The target is a nematode (Strongyloidea) protein annotated as containing a translation elongation factor EFTu/EF1A C-terminal domain.

Target sequence: MKGLGMWMGHIGAVHVTNQIKTELYLLSQEENGRKIGIRSGFTDKLFCSTWDQVARFEIAQELLMPGEHAPATVTLMRNMPFKVGIPFTLRDGGTKQTIARGIVSELLEPVTVEKYNLKKATHHDD

Starting nanobody, numbered sequentially: QVQLQESGGGLVQAGGSLRLSCAASGRTRSIIAMGWFRQAPGKEREFVAAIHLPFGSTKYVDSVKGRFTISRDNSKNTVYLEMNSLKPEDTAVYYCGAATNYDGDLYDESDYDYWGQGTQVTVSS

In silico complex, binder last:
Amino acid sequence: MKGLGMWMGHIGAVHVTNQIKTELYLLSQEENGRKIGIRSGFTDKLFCSTWDQVARFEIAQELLMPGEHAPATVTLMRNMPFKVGIPFTLRDGGTKQTIARGIVSELLEPVTVEKYNLKKATHHDD
Amino acid sequence: QVQLQESGGGLVQAGGSLRLSCAASGRTRSIIAMGWFRQAPGKEREFVAAIHLPFGSTKYVDSVKGRFTISRDNSKNTVYLEMNSLKPEDTAVYYCGAATNYDGDLYDESDYDYWGQGTQVTVSS
């Protein structure tokens, strides 16, 4: 825990947002994960609590290989309830297998997702 | 409602190229994703490619990766499938689909709410 201001100020509190920071683990091939890594812009179905949504990942490193973990920022289309420490999984749309697991590390301000392209996040209600 | 119209199909020799178009009209603001599926005689309809419009993400079935490119022209509400290095195995009716569900699986045809009538692609050996 870094002791940073707002992102730390509500540890354990539930917030509604469509953007979070996470620690993401990409399952190894031995765990029936992907054969290849993922890069920023990767999109697939994120499963959390009782809901699922298409999610876009911005990974803190250029390439995340199976069996590795990295910080990642996740953007969703709709606001959802989150709490720091909540686990989630990522499923590959093609194989339907779980390919990643992660934990929410920080809740961020909601952003507006433009229909045509997500080029820059903004602070607007949906 | 949303209406979809495919065009660009035809007969081409193996190794050749085609560009399919799918023009969307009607309530196009509700569209979150557009995709291409194909159905060969005697086979089930299969996923080919899709684009998630807000995230800009593209997905492809493995058999077309490196050969096919899905793209969009948002000013015309049109999605394209550029098909290069065509093989006889690519022969099929190609259908364009549009999804309005935020939570839909781009690979799953049941998550697409609107469909075009299809355009025939025939690749001769």
């Amino acid at each position: 825990m870094k002791g940073l201001g707002m992102w730390m100020g509500h540890i354990g509190a539930v917030h509604v947002t469509n953007q979070i920071k996470t620690e993401l683990y990409l399952l190894s091939q031995e765990e029936n994960g992907r054969k290849i890594g993922i890069r920023s812009g990767f999109t697939d179905k994120l499963f959390c609590s009782t809901w699922d949504q298409v999610a876009r990942f911005e990974i803190a490193q250029e390439l995340l290989m199976p069996g590795e973990h990295a910080p990642a920022t996740v953007t969703l289309m709709r606001n959802m309830p989150f709490k720091v420490g909540i686990p989630f999984t990522l499923r590959d749309g093609g194989t339907k297998q779980t390919i990643a697991r992660g934990i929410v590390s920080e809740l961020l301000e909601p952003v507006t997702v433009e229909k045509y392209n997500l080029k820059k996040a903004t602070h607007h209600d949906d | 409602q949303v209406q979809l119209q495919e065009s660009g199909g035809g007969l081409v020799q193996a190794g050749g190229s085609l560009r399919l178009s799918c023009a969307a009209s009607g309530r196009t603001r509700s569209i979150i994703a557009m995709g291409w599926f194909r159905q060969a005689p005697g086979k089930e309809r299969e996923f080919v490619a899709a684009i998630h419009l807000p995230f800009g993400s593209t997905k492809y079935v493995d058999s077309v990766k490196g050969r096919f490119t899905i793209s969009r022209d948002n000013s015309k509400n049109t999605v394209y499938l550029e098909m290069n290095s065509l093989k006889p195995e690519d022969t099929a009716v190609y259908y364009c689909g549009a999804a309005t569900n935020y939570d839909g699986d781009l690979y799953d045809e049941s998550d697409y709410d609107y469909w075009g009538q299809g355009t025939q692609v025939t690749v001769s050996s």

All structures here are computer models, and their effects on binding are predicted rather than measured.

What does F55V do to the starting design, our initial baseline? CDR2 residue F55 lies against target V54, A55, R56, T75, L76, M77, V113 and L118. The edit is predicted to be severely damaging. No reliable binding pose emerges, probably because valine is too small to fill this largely hydrophobic patch.

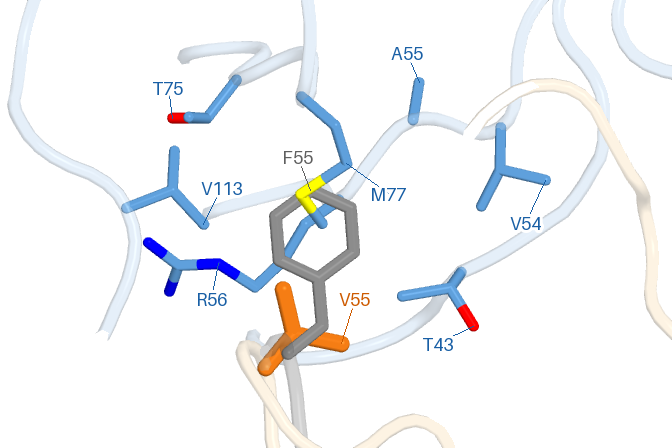
F55V near target V54, R56 and M77, with the old side chain gray, the new one orange and target residues blue. Each close-up shows one of several predicted models, with close polar atoms joined by dashes; a bond that most other predictions lack is treated as absent in the text.

How does Y107K fare, given that this CDR3 tyrosine rests on target G93 and G94? It brings a large predicted loss, and the modelled placement becomes uncertain. Glycines leave backbone exposed, which likely suits a flat ring better than a flexible, charged chain.

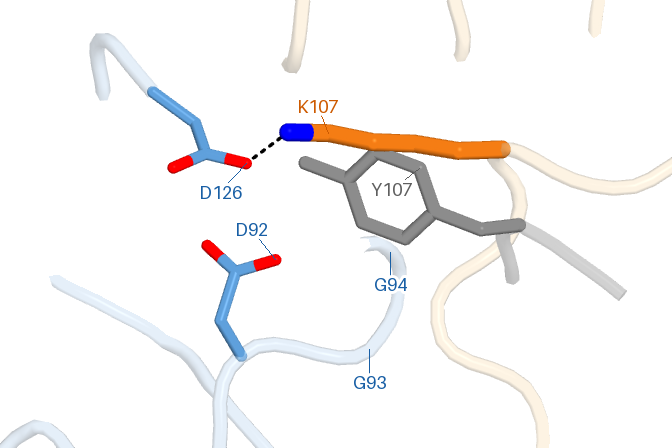
Y107K beside target D92, G93 and G94.

What about G104R/Y107K, which pairs that lysine with an edit to a CDR3 glycine grazing target K45 and V54? This candidate is computed to be highly unfavorable, again without a dependable pose. Y107K does comparable harm alone, so all we learn of the arginine is that it offers no rescue.

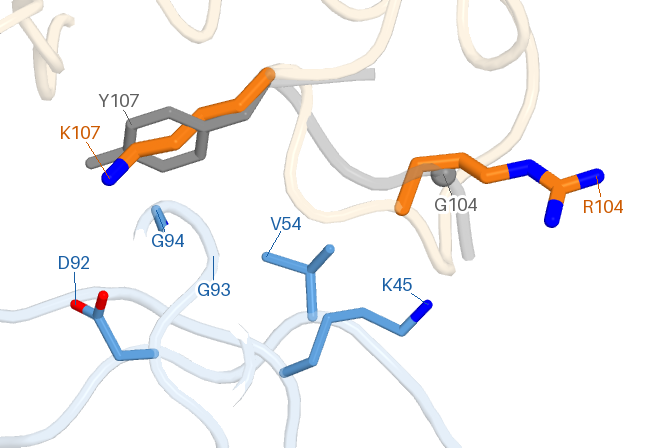
G104R/Y107K overlaid on the baseline pose, near target K45, V54, G93 and G94.

Does S30R matter, when this CDR1 serine has no consistent contact with the target? The edit is predicted to be very damaging. The complex can no longer be modelled with confidence, and the contacts do not explain why.

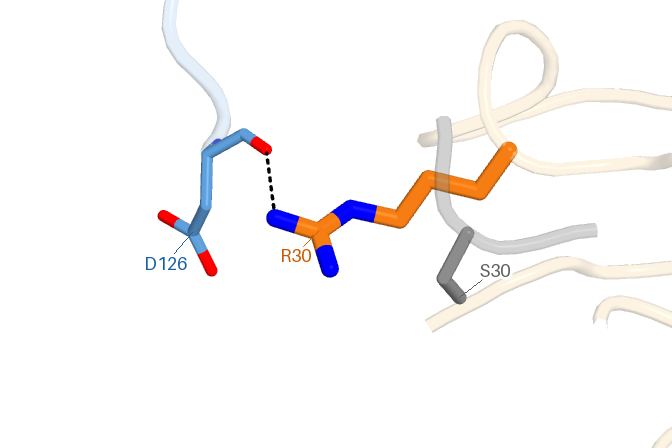
S30R with target D126.

What happens with Y102E/D103N in CDR3? Y102 leans on target M77 and R78, while D103 makes a backbone hydrogen bond to target K45. The pair gives a predicted gain and becomes the baseline. E102 stays against M77 and forms salt bridges with target R78 and K115, and N103 keeps the bond to K45. In CDR2, H52 trades target M77 for V54, and F55 adds target T43. Pairing an acid with two basic residues plausibly helps, though neither edit is tested alone.

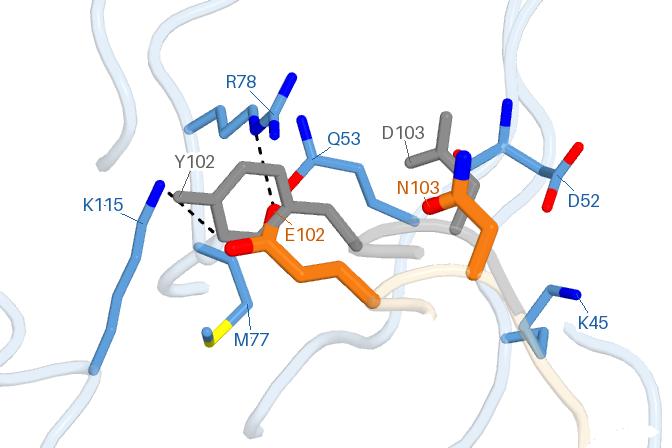
Y102E/D103N among target K45, D52, M77, R78 and K115.

What follows from P54K, at a CDR2 proline touching target M77 and K115? It is predicted to be tolerated, with no clear change, so the baseline stands. The lysine keeps only M77. Binder E102 loses its salt bridge to target K115 while binder D105 gains one to target R91, and these shifts may cancel.

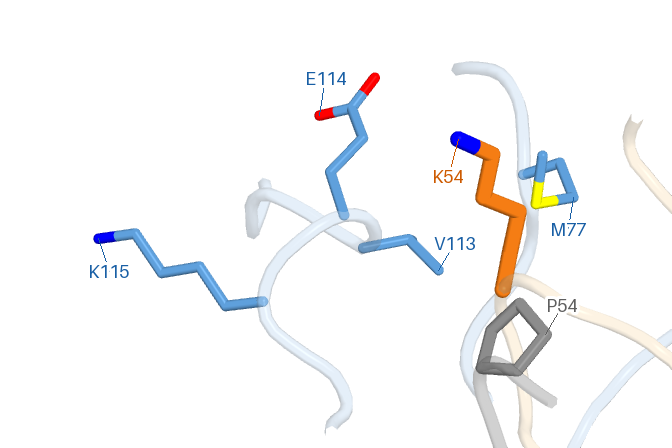
P54K beside target M77, V113, E114 and K115.

How does Y107V affect the spot where the tyrosine covers target G93 and G94? The result is a large predicted loss. Valine reaches only G93. Since both a charged and a small hydrophobic replacement fare badly, the ring's broad face is probably what counts.

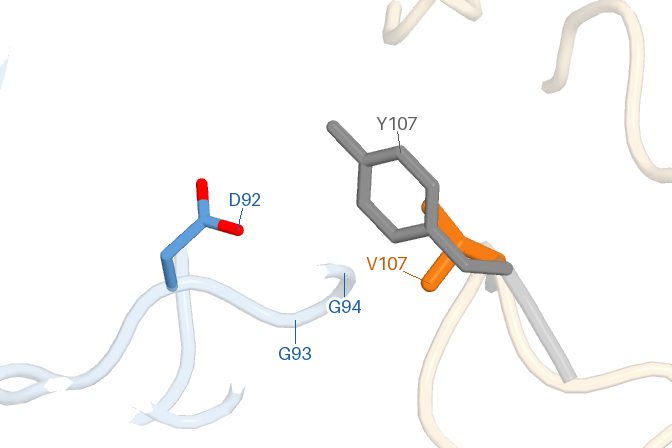
Y107V beside target D92, G93 and G94.

What is the effect of K59S? This CDR2 lysine hydrogen-bonds to the backbone of target T43 and forms a salt bridge with target D44. The edit is computed to be unfavorable. Serine makes no lasting contact, presumably lacking both the reach and the charge, and binder F55 also comes away from T43.

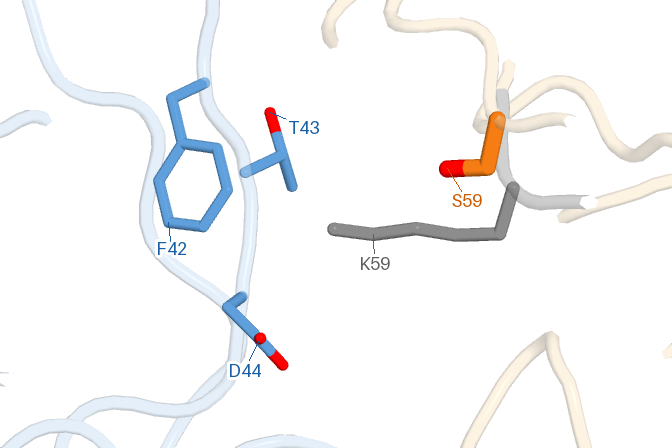
K59S near target F42, T43 and D44.

Where does F55L lead, with the phenylalanine now touching target T43, V54 to R56, T75 to M77 and V113? It brings a predicted loss, though a milder one than F55V does against its own baseline. Leucine contacts T43, V54 and M77 and makes a backbone hydrogen bond to R56, but its side chain apparently fills only part of the site.

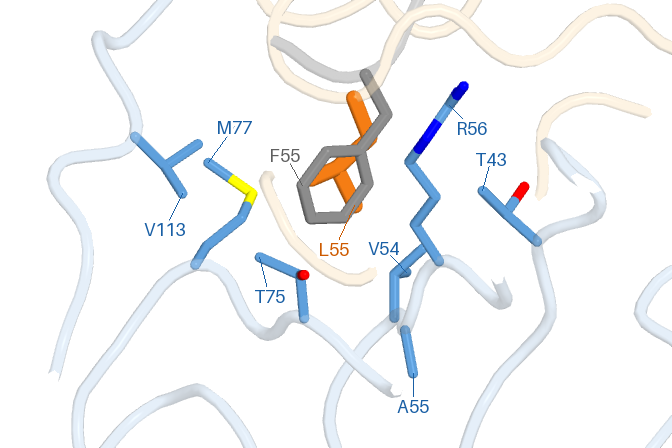
F55L among target T43, V54, R56 and M77.

What do the histidines of G104H/D105H do in CDR3? G104 brushes target K45 and V54, while D105 touches target G93 and pairs with target K96. The candidate is computed to be strongly unfavorable. H104 remains peripheral, and H105 lies against K45 and G93 without the salt bridge. Binder F55 and S57 also leave target T43. Losing the charge pair may contribute, but the two edits cannot be separated.

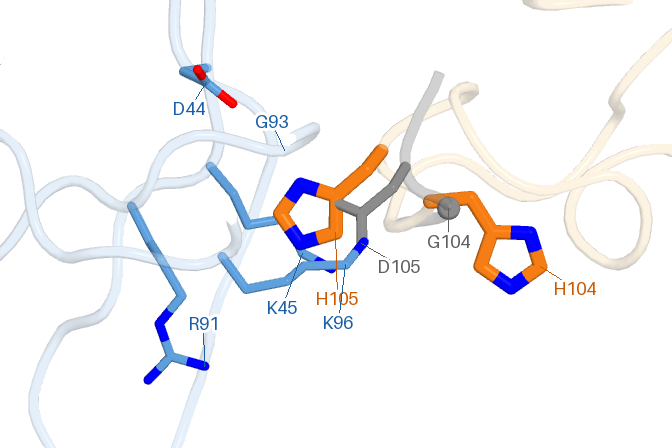
G104H/D105H near target K45, G93 and K96.

How much does L53Q change, given that this CDR2 leucine only skims target N117? The edit is predicted to be damaging. Glutamine finds no stable partner on the target. So faint a contact hardly explains the result, and the leucine may instead help shape its loop.

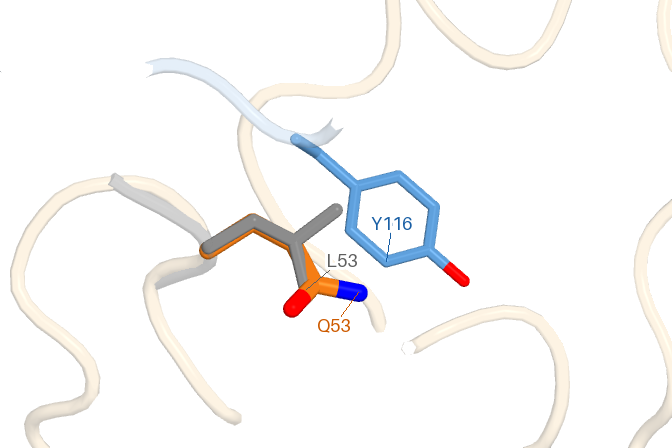
L53Q with target Y116.

What if F55N puts an amide where the ring meets target V54, M77, V113 and their neighbors? A large loss is predicted. No trustworthy pose is found, consistent with a short polar group being a poor match for a mostly nonpolar surface.

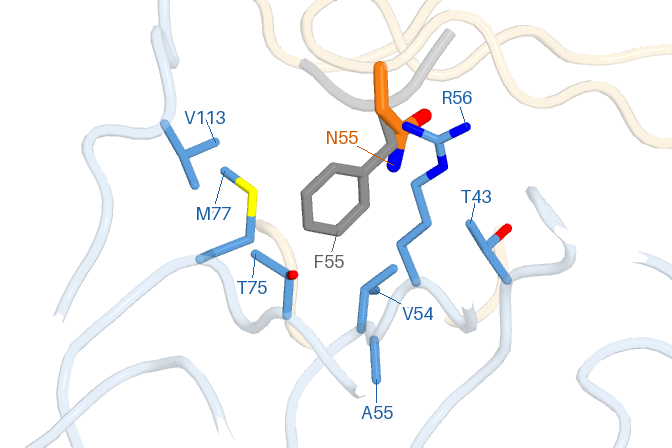
F55N overlaid on the baseline pose, among target V54, M77 and V113.

And F55A, which leaves a methyl group in place of the side chain covering that same patch? This too is computed to be highly unfavorable, with no convincing pose. Alanine is nonpolar, so the site seems to need bulk as well as hydrophobic character.

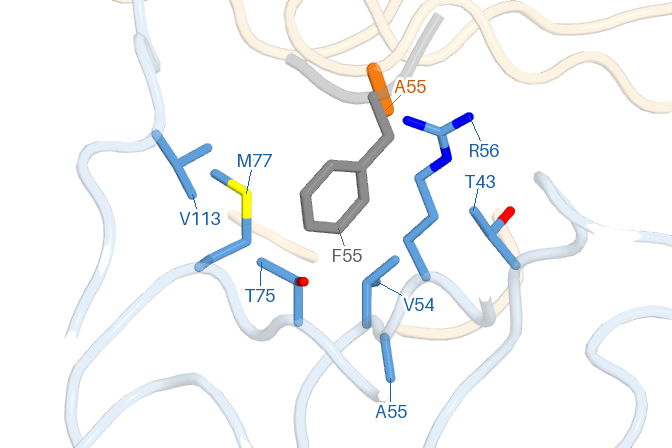
F55A overlaid on the baseline pose, among target V54, M77 and V113.

What comes of G104P, at the glycine lightly touching target K45 and V54? It is predicted to be advantageous and joins Y102E/D103N in the baseline. Proline itself makes hardly any contact. Elsewhere, binder H52 regains target M77, binder S57 moves its hydrogen bond from target T43 to D125, and framework K65 meets target D126, while binder N103 loses its backbone bond to K45. Proline may stiffen CDR3 in a useful shape.

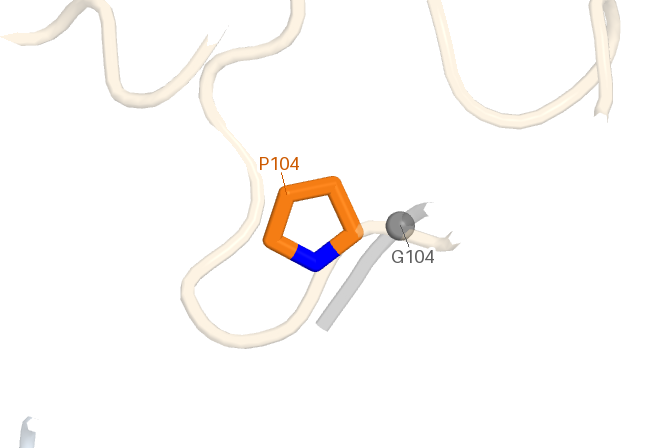
G104P, with no target residue close enough to be drawn.

How does P54Y/S57K play out in CDR2? P54 sits against target M77 and K115, and S57 touches target T43 and hydrogen-bonds to target D125. The pair is predicted to be severely damaging. Y54 adds contacts with target V113 and E114, but K57 loses the D125 bond and the pose shifts. Binder R29, I32 and H52 each lose a contact, and framework R72 comes close to the similarly charged target K115. The added bulk may push the nanobody out of position, though neither edit can be singled out.

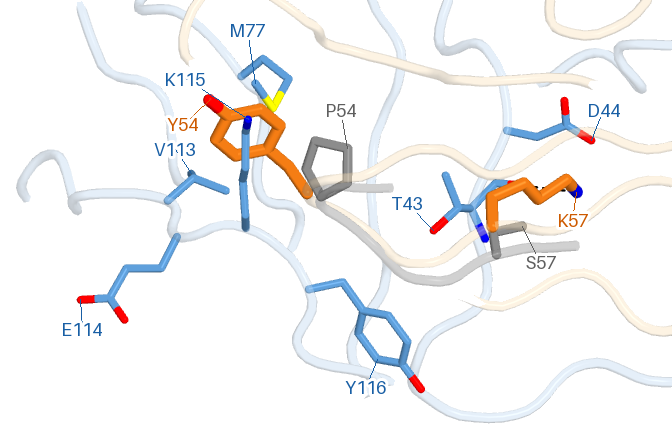
P54Y/S57K near target T43, M77, V113, E114 and K115.

What about P54Q/D105G, replacing the proline on target M77 and K115 and the aspartate paired with target K96? It is computed to be unfavorable. Q54 retains only M77, and G105 just grazes target K45. Binder D108 takes over the salt bridge to K96, but R29, I32 and H52 again lose contacts. Both edits allow more backbone freedom, which could loosen the loops.

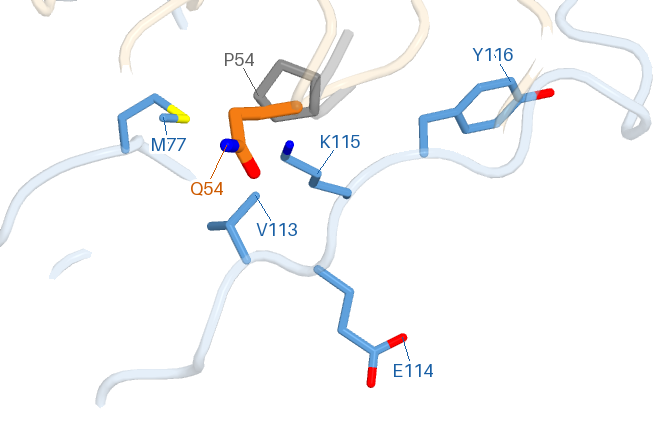
The P54Q edit beside target M77, V113 and K115.

What does R29K do where the CDR1 arginine lies against target Y116? It is predicted to be tolerated, with no clear gain or loss, and is not carried forward. Lysine scarcely reaches Y116, suggesting that close contact here contributes little.

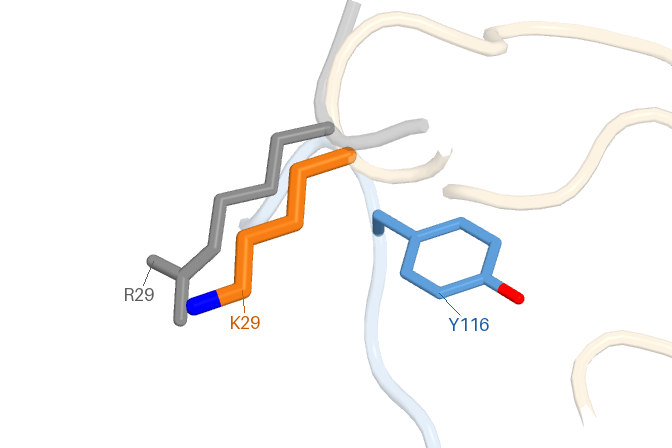
R29K beside target Y116.

How does L53W/F55Y turn out? L53 now has no regular target contact, while F55 covers target V54 to R56, T75 to M77 and V113. The outcome is a predicted loss. W53 only brushes target K115. Y55 keeps much of the packing and hydrogen-bonds to the backbone of T75 and M77, but binder H52 loses target V54 and M77, and binder S57 loses its bond to target D125. Either the hydroxyl or the bulky tryptophan could be unsettling CDR2.

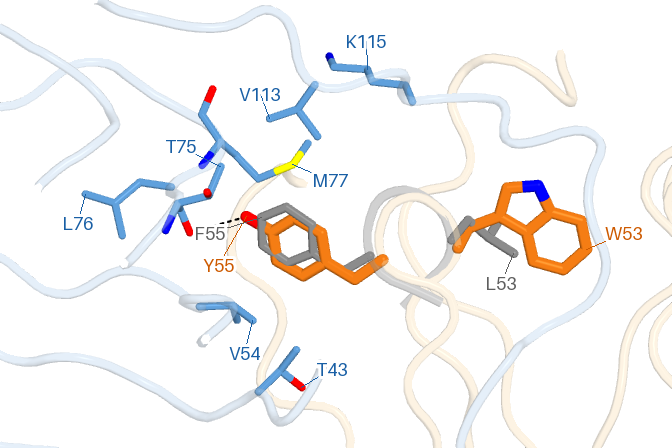
L53W/F55Y among target V54, T75, M77 and K115.

The best design overall carries Y102E/D103N/G104P, a large predicted gain over the start, and its interface is modelled with confidence.

Its sequence is: QVQLQESGGGLVQAGGSLRLSCAASGRTRSIIAMGWFRQAPGKEREFVAAIHLPFGSTKYVDSVKGRFTISRDNSKNTVYLEMNSLKPEDTAVYYCGAATNENPDLYDESDYDYWGQGTQVTVSS

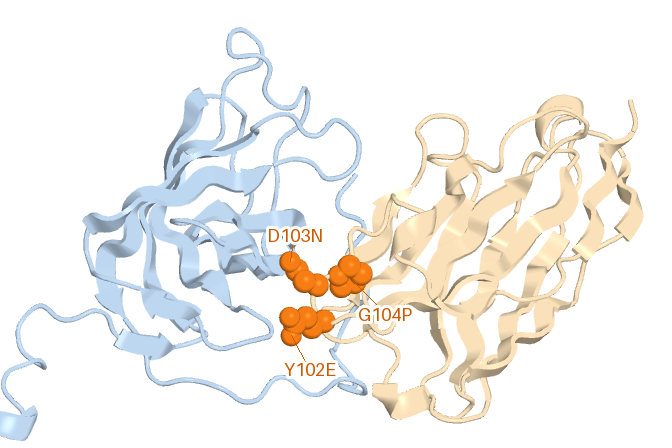
The whole complex, with the target pale blue, the binder pale orange and side chains that differ from the start as orange spheres.

For this target, the predictions favor two aromatic anchors on the binder: F55 in the hydrophobic patch around target V54, M77 and V113, and Y107 across target G93 and G94. They also favor complementary charges, with binder K59 facing target D44 and, on less direct evidence, binder D105 facing target K96.

In CDR3, they favor E102 and N103 together, followed by a rigid P104. In the best model, N103 hydrogen-bonds to target D52 and the backbone of V54, while E102's earlier salt bridges are no longer prominent. Binder G56 to K59 and K65 engage the target's tail, from T122 to D126.

Lysine is predicted to be tolerated at binder positions 29 and 54. The predictions argue against smaller or nonaromatic side chains at either anchor, serine at 59, arginine at 30, glutamine at 53, and enlarging 54 and 57 together.